The target was ribosomal RNA small subunit methyltransferase I, a bacterial enzyme that methylates 16S rRNA. The sequence used was: MGTLFVVATPIGNLGDITFRAIEALKSVEVIACEDTRVTARLLARYEIKKPLVIFHAHNARASGARILGLLSQGKNVALVTDAGTPGVSDPGNELVASVRHELPDARIEVIPGASALTAALSIAGAPTSTFIFLGFLPHKKGRKKLFEEIANAPRPIVFYESPHRILKTLSTLADTLSPQHTVTVARELTKIHESVVIGSAKEVEAHFISASQEVRGEFVLIITH

Its site comprised an arginine-rich helix, a lysine-rich loop and the edge of the following strand. A 63-residue minibinder laid a four-stranded sheet across this surface, starting from the sequence: MIDSDEFKSADGKYQVLIVANRDENGDIKFAFAYVFDEDGISVSVSSNLTDAELEAIKRRFLQ

Here is the predicted structure of the unmutated complex.
Amino acid sequence: MGTLFVVATPIGNLGDITFRAIEALKSVEVIACEDTRVTARLLARYEIKKPLVIFHAHNARASGARILGLLSQGKNVALVTDAGTPGVSDPGNELVASVRHELPDARIEVIPGASALTAALSIAGAPTSTFIFLGFLPHKKGRKKLFEEIANAPRPIVFYESPHRILKTLSTLADTLSPQHTVTVARELTKIHESVVIGSAKEVEAHFISASQEVRGEFVLIITH
Amino acid sequence: MIDSDEFKSADGKYQVLIVANRDENGDIKFAFAYVFDEDGISVSVSSNLTDAELEAIKRRFLQ
């Protein structure tokens, strides 16, 4: 029975890969990944020659069956996501669940590393000893109710947002939150232009409206009261 | 500097991904080529490729 290695990868700086991640990636029969271009760039940087299998929501059944087959044959598989730790707002948790259910004797080993969530929390300075993580917010259904829940939350709220949605989300927060709420936005984590913007929802919205060139990449938002 | 090039084979059966790490003079330090089937499974991985070999791979799959 083989081992599934759940391997964290960099979130924006290839130098953030761990020594154990490199060892695991070199040791496996195949690497399951989301975007082959993203993963191949990482593998090329560290001269790791290994076959790839695309694993994402659209092909999870077929790719999952192949991965289970390899593990049942005693072959090792690594699971990576495009950035950070598999299973946090990505399909990696479904694969891990399938392995635990269908191959209870298979080993599942974590290779810890980068996560946009923990990176943002570490530099925000917000009182986040406990928090609620919402992942990526939904596009339409349930969105109004979700912002009401964020405004009334008894604990800090943390979520991810995309560049094409960030201004809309900040506008909705500005309409929903009180002036006593603090919004912290971390962007470009681990990259040259890494920054944190802190203020009321209105102040943070005004910042990104006036600095439209900063509306790119992915965002981590932390809402505290 | 790491660059990539991606294309579908002329027969439509394969997706080909080429990744090259080049120095400041544009010379290859190393290069990889992946060939994926329709299910997204790599059926071939080639490494230590030269510019001539990369061009040969492109010709092989685009004919």
């Amino acid at each position: 029975m083989g081992t599934l290695f759940v391997v964290a990868t960099p979130i924006g700086n290839l130098g953030d890969i761990t020594f154990r991640a490199i060892e695991a990636l070199k040791s496996v029969e195949v690497i399951a990944c989301e975007d082959t271009r993203v993963t191949a760039r990482l593998l090329a940087r560290y001269e790791i020659k290994k076959p790839l299998v695309i694993f994402h929501a659209h092909n999870a059944r077929a790719s999952g069956a192949r991965i289970l087959g390899l593990l049942s044959q005693g072959k090792n598989v690594a699971l990576v996501t495009d950035a950070g730790t598999p299973g946090v707002s990505d399909p990696g948790n479904e694969l891990v669940a399938s392995v635990r259910h269908e191959l209870p004797d298979a080993r599942i080993e974590v290779i810890p590393g980068a996560s946009a969530l923990t990176a943002a929390l570490s530099i925000a300075g917000a009182p986040t000893s406990t928090f609620i993580f919402l992942g990526f917010l939904p596009h339409k259904k349930g969105r109004k109710k979700l912002f009401e829940e964020i405004a009334n939350a008894p604990r800090p709220i943390v979520f991810y947002e995309s560049p094409h949605r960030i201004l809309k989300t900040l506008s909705t927060l500005a309409d929903t939150l009180s002036p006593q709420h603090t919004v912290t936005v971390a962007r470009e984590l681990t990259k040259i232009h890494e920054s944190v913007v802190i203020g009321s929802a209105k102040e943070v919205e005004a910042h990104f409206i006036s600095a439209s060139q900063e509306v790119r990449g992915e965002f981590v938002l932390i809402i505290t009261h | 500097m790491i660059d990539s090039d991606e294309f579908k084979s002329a027969d439509g059966k394969y997706q080909v991904l080429i990744v090259a790490n080049r120095d400041e003079n544009g010379d290859i330090k190393f290069a990889f080529a992946y060939v994926f089937d329709e299910d997204g499974i790599s059926v071939s991985v080639s490494s230590n490729l030269t510019d001539a070999e990369l061009e040969a791979i492109k010709r092989r799959f685009l004919q």

Nothing was measured in the laboratory: all structures and effects came from computational prediction. Each variant was made from, and compared with, the best binder so far, called the parent.

The first variant carried F32Y+V45L. Binder F32, on strand 3, had rested against target E47, I48 and K49, and binder V45, on strand 4, against target K49 and P51. Predicted binding was essentially unchanged, and the parent was kept. The tyrosine touched target A44 and K49 and the leucine target K49 and K50, which suggested an even exchange of contacts.

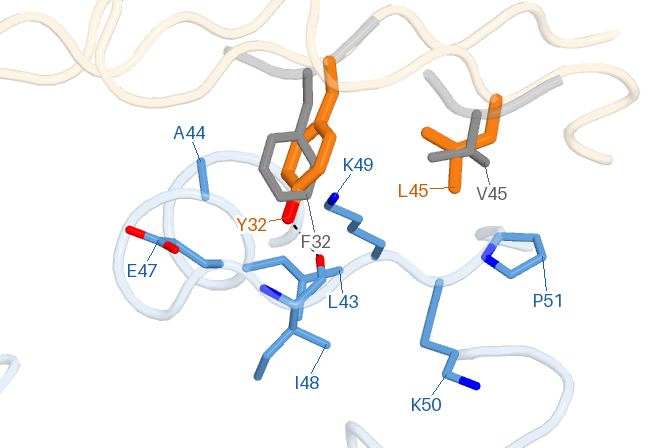
F32Y+V45L beside target A44 and E47 to P51, with old side chains in gray, new ones in orange and target residues in blue. Each close-up shows one of several predicted models, with close polar atoms joined by dashes; the text goes by what most predictions agree on, which may be fewer bonds.

In E6W+L17F, aromatic rings replaced binder E6, a strand 1 residue salt-bridged to target R37, and binder L17, which lay on strand 2 against target T36 and R37. The pair was predicted to impair binding severely. No reliable complex emerged, but loss of the charge pair or crowding against the helix could have been responsible.

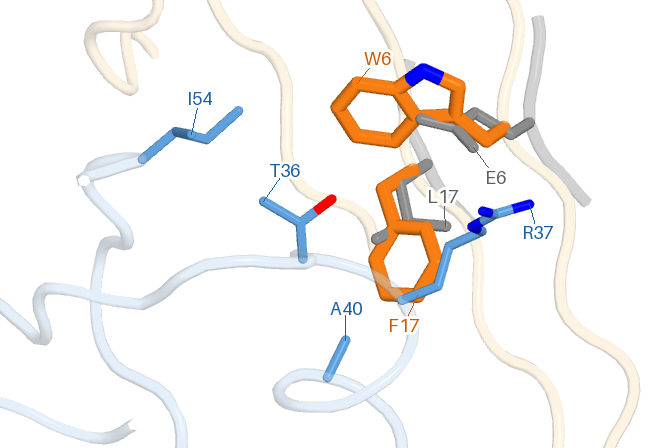
E6W+L17F laid onto the parent's pose, near target T36, R37, A40 and I54.

F36Y added a hydroxyl to the strand 3 ring that contacted target T36 and L52. This was predicted to impair binding. The binder could not be placed with confidence; a polar group may have been unwelcome in this largely nonpolar contact.

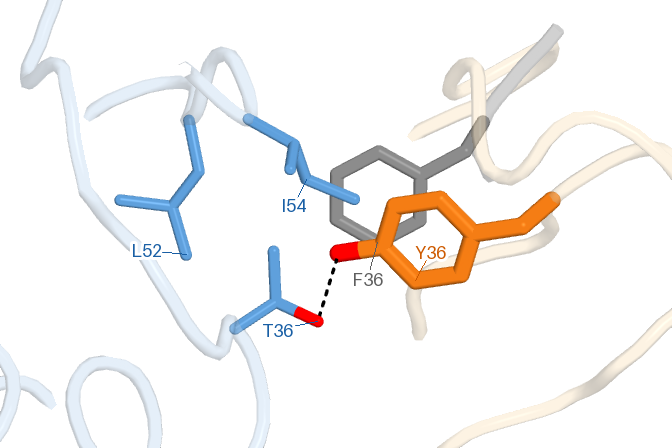
F36Y with target T36, L52 and I54.

E6A+V45A truncated the glutamate paired with target R37 and the valine touching target K49 and P51. The prediction was for impaired binding, with an uncertain binding mode. Alanine could supply neither the charge nor as much nonpolar surface, and either loss might have mattered.

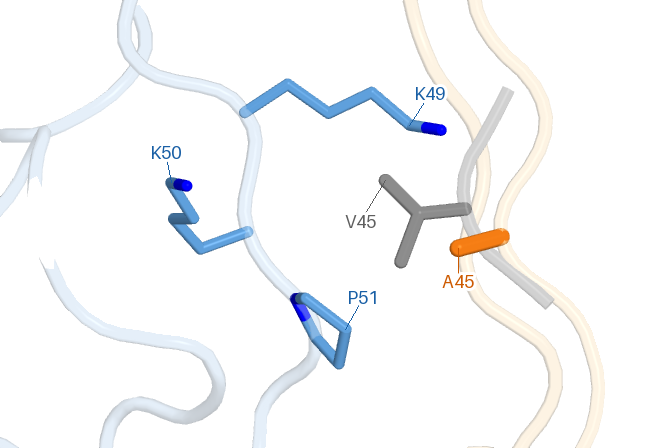
V45A with target K49, K50 and P51.

L17E+I41Y altered the leucine against target T36 and R37, together with a loop isoleucine that met target V53 and R66. A large impairment of binding was predicted. There was no dependable structure to inspect, although both a partly buried carboxylate and a bulkier loop were plausible causes.

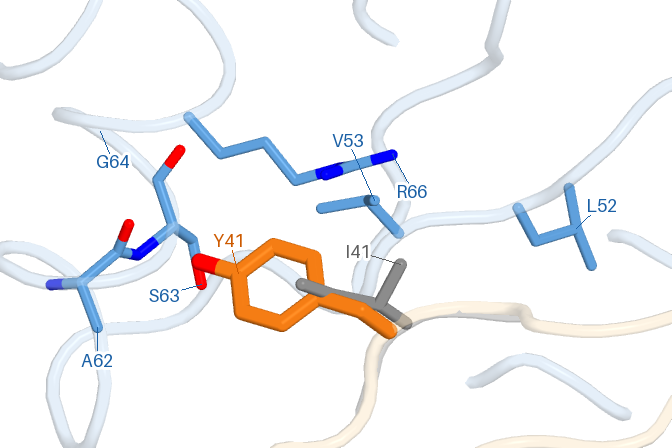
I41Y laid onto the parent's pose, near target L52, V53 and R66.

E6Y+L17I again changed the salt-bridge partner of target R37 and the leucine beside target T36 and R37. It was predicted to impair binding, and its contacts could not be assigned. Every replacement of binder E6 had fared poorly, consistent with a useful acid there, but each had come with a second mutation.

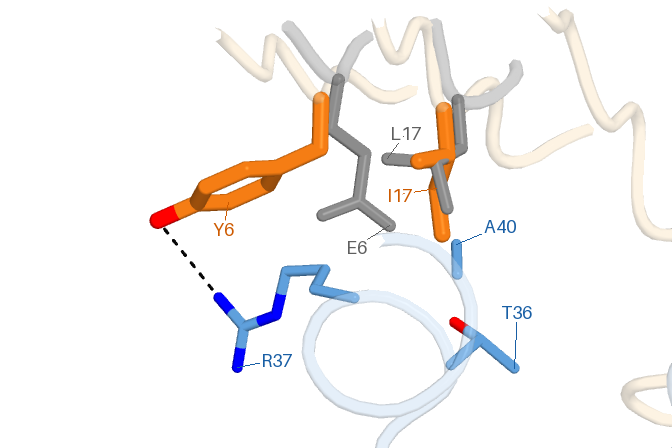
E6Y+L17I with target T36, R37 and A40.

S4D+Q15R placed charges on strands 1 and 2, where neither original residue had made steady contact with the target. The variant was predicted to improve binding and became the parent. Binder D4 lay against target R37 and formed salt bridges with it and target R41, while binder R15 hydrogen-bonded to target T36. These arginines sat one helical turn apart, where a single carboxylate could reach both. The added polar contacts probably explained the gain, though their contributions were not separated.

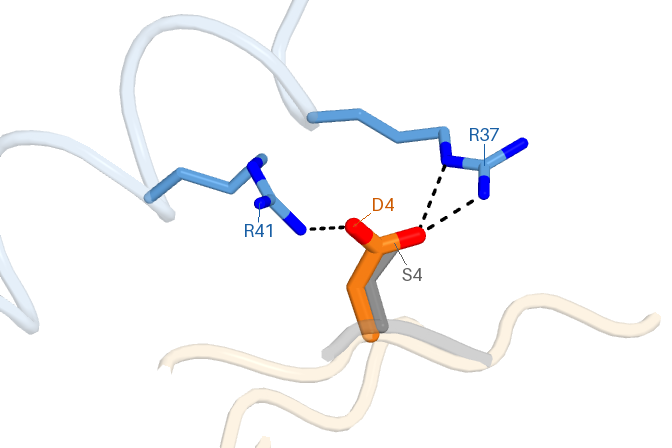
S4D with target R37 and R41.

L17T+S42F changed the leucine on target T36 and R37 and the loop residue S42 of the binder, which touched target L52 and hydrogen-bonded to its backbone through both main chain and hydroxyl. The mutations were predicted to impair binding greatly, leaving no trustworthy pose. Phenylalanine lacked the hydroxyl and may have obstructed backbone pairing, while threonine offered less nonpolar surface than leucine.

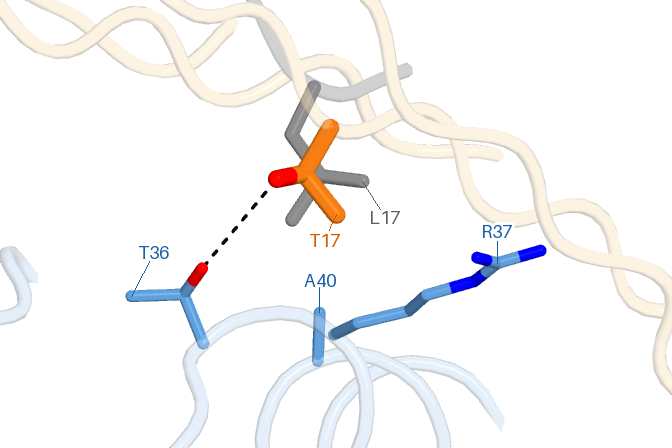
L17T with target T36, R37 and A40.

F36Y was then made in the current parent, where the phenylalanine still met target T36 and L52. Here it was predicted to impair binding strongly. The pose was again unresolved, but the repeated result of an isolated mutation suggested that the hydroxyl itself was poorly accommodated.

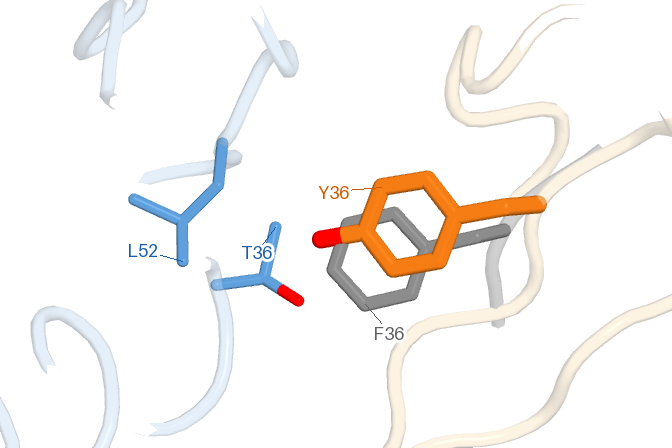
F36Y with target T36 and L52.

I2A+F36L shortened binder I2, which touched target R41 and R45 and made a backbone hydrogen bond to the former, and removed the ring against target T36 and L52. Predicted binding was heavily impaired. Reduced packing at either position was a reasonable explanation, although no credible complex was available to confirm it.

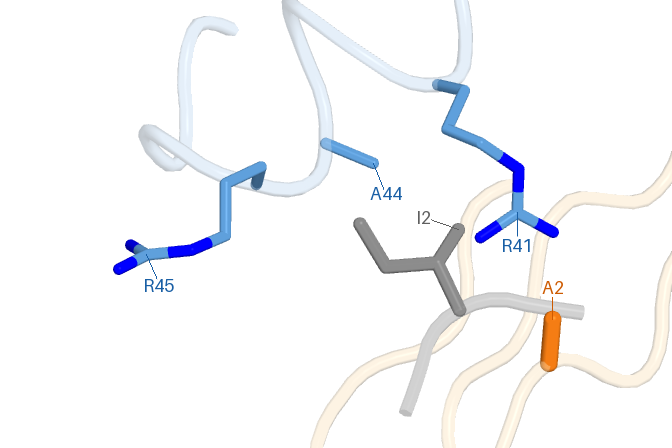
I2A with target R41, A44 and R45.

I2F enlarged the same strand 1 isoleucine beside target R41 and R45. This single mutation was predicted to improve binding substantially and was carried forward. The ring lay against target R41 and reached L14 of the target, and binder V19 also gained contact with that arginine. The backbone hydrogen bond at position 2 disappeared, as did the salt bridge from binder D4 to target R37 and the contacts of binder F30 and I41 with target E47 and V53, respectively. The new hydrophobic packing apparently outweighed these losses.

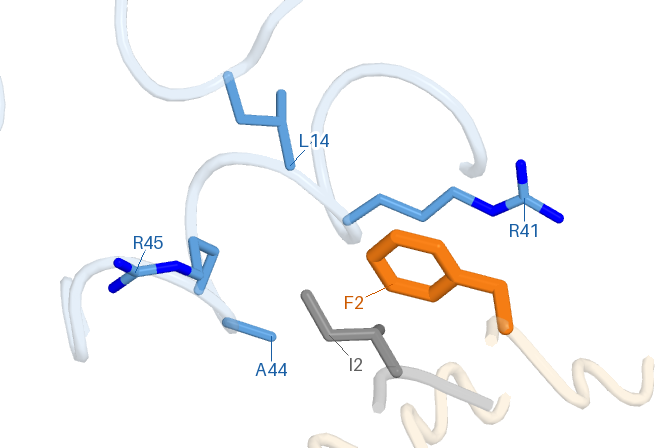
I2F with target L14, R41, A44 and R45.

F32Y+V45L was repeated in this background, where binder F32 contacted target L43, A44, E47, I48 and K49, and binder V45 touched target K49. The pair was now predicted to improve binding, giving a new parent. The tyrosine left target K49, retained the other contacts and hydrogen-bonded to the backbone of target I48; the leucine stayed against target K49. That bond had been absent in the first variant, so the intervening mutations may have seated the ring more favorably. A contribution from V45L could not be excluded.

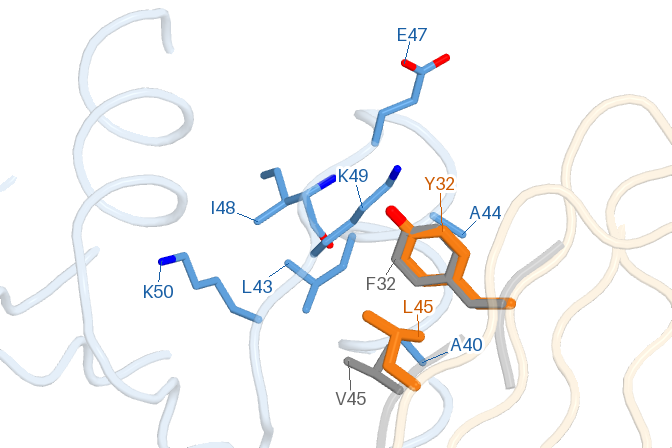
F32Y+V45L with target L43, A44, E47, I48 and K49.

S42T+S47A modified the serine bonded to the backbone of target L52 and a strand 4 serine that only grazed target K49. Binding was predicted to be sharply impaired. The threonine preserved the hydrogen bonds but leaned on target P51 instead of L52, and the alanine met target K49. Although some contacts formed elsewhere, binder F2 lost target L14 and binder Y32 lost target L43 and E47. These small substitutions seemed to have shifted the sheet on the target.

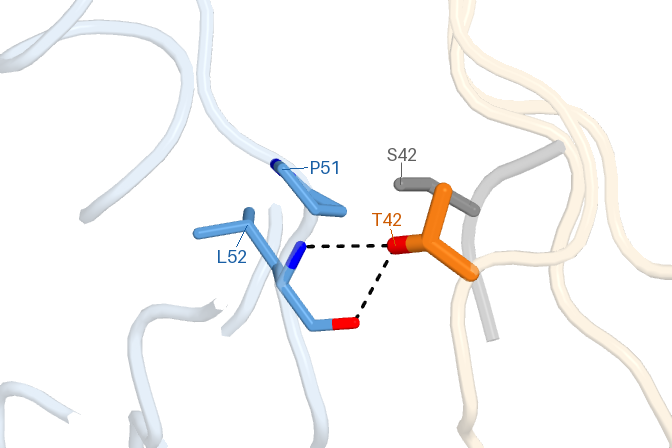
S42T with target P51 and L52.

F30S+Y34W changed two strand 3 rings. Binder F30 had covered target A44 and R45, while binder Y34 touched target A40 and L52 and hydrogen-bonded to the backbone of target K50. The combination was predicted to impair binding markedly. The serine bonded to the backbone of target A44, and the tryptophan kept the tyrosine's contacts while adding target L43. However, binder Y32 lost target L43 and I48, including its hydrogen bond. The indole may have displaced its neighbor, or the missing phenyl ring may have been the greater cost.

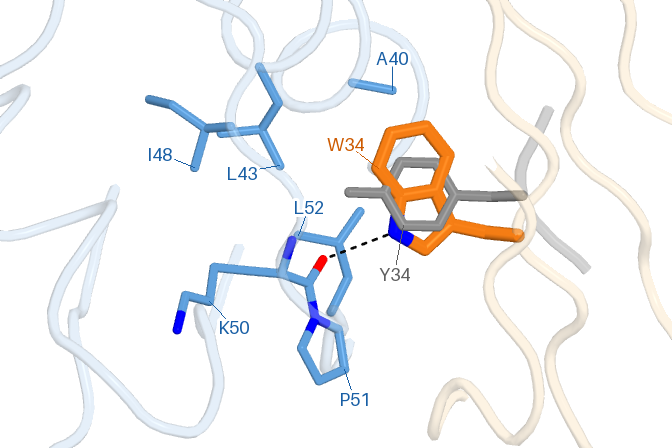
Y34W with target A40, L43, I48, K50 and L52.

Y32I substituted a branched aliphatic side chain for the ring that spanned target L43, A44, E47 and I48 and bonded to the I48 backbone. A severe impairment of binding was predicted. Isoleucine merely brushed target A44, I48 and K49. It had no hydroxyl and was probably too short to fill the junction of helix and loop.

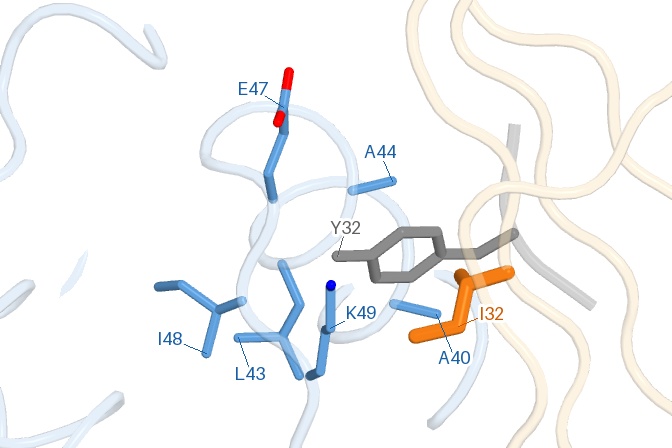
Y32I with target L43, A44, E47, I48 and K49.

F2Q exchanged the ring against target L14 and R41 for a polar amide. This was predicted to impair binding greatly. Glutamine hydrogen-bonded to the backbone of target R41 but lost the ring's packing, supporting the inference that hydrophobic contact mattered more here than a hydrogen bond.

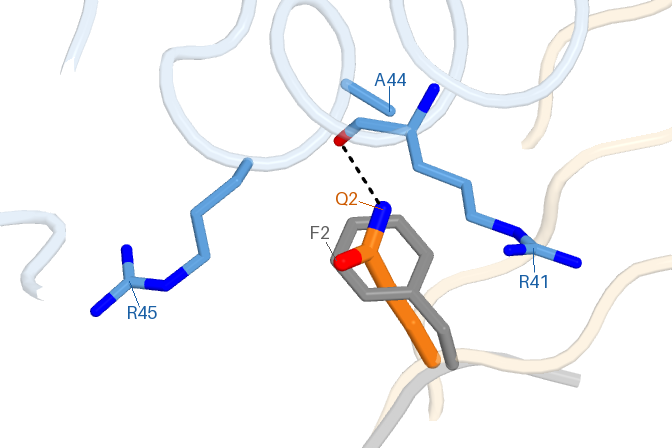
F2Q near target R41, A44 and R45, with the parent laid onto the variant's pose.

The best design overall carried I2F+S4D+Q15R+F32Y+V45L. It had a confidently modelled interface and was predicted to bind far better than the starting binder. Its sequence was: MFDDDEFKSADGKYRVLIVANRDENGDIKFAYAYVFDEDGISVSLSSNLTDAELEAIKRRFLQ

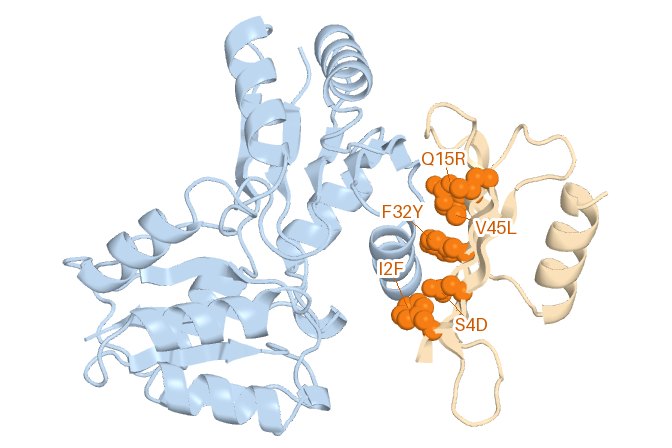
The final complex, with the target in pale blue, the binder in pale orange and side chains that differ from the start as orange spheres.

Taken together, the predictions favored an aromatic binder face with closely specified side chains: phenylalanine at position 2 to reach target L14, tyrosine at 32 to pack beside and bond to target I48, and phenylalanine at 36 against target T36 and L52. Paired mutations gave less direct support for acids at binder positions 4 and 6 facing target R37 and R41, arginine at 15 and leucine at 17 beside target T36, and leucine at 45 against target K49. They likewise favored retaining binder F30, Y34 and S42, the last of which joined binder G40 in pairing with the target strand at L52 and I54. The predictions disfavored a polar replacement at binder position 2, a short aliphatic one at 32 and a hydroxyl at 36, and suggested avoiding extra bulk at 34 or 42.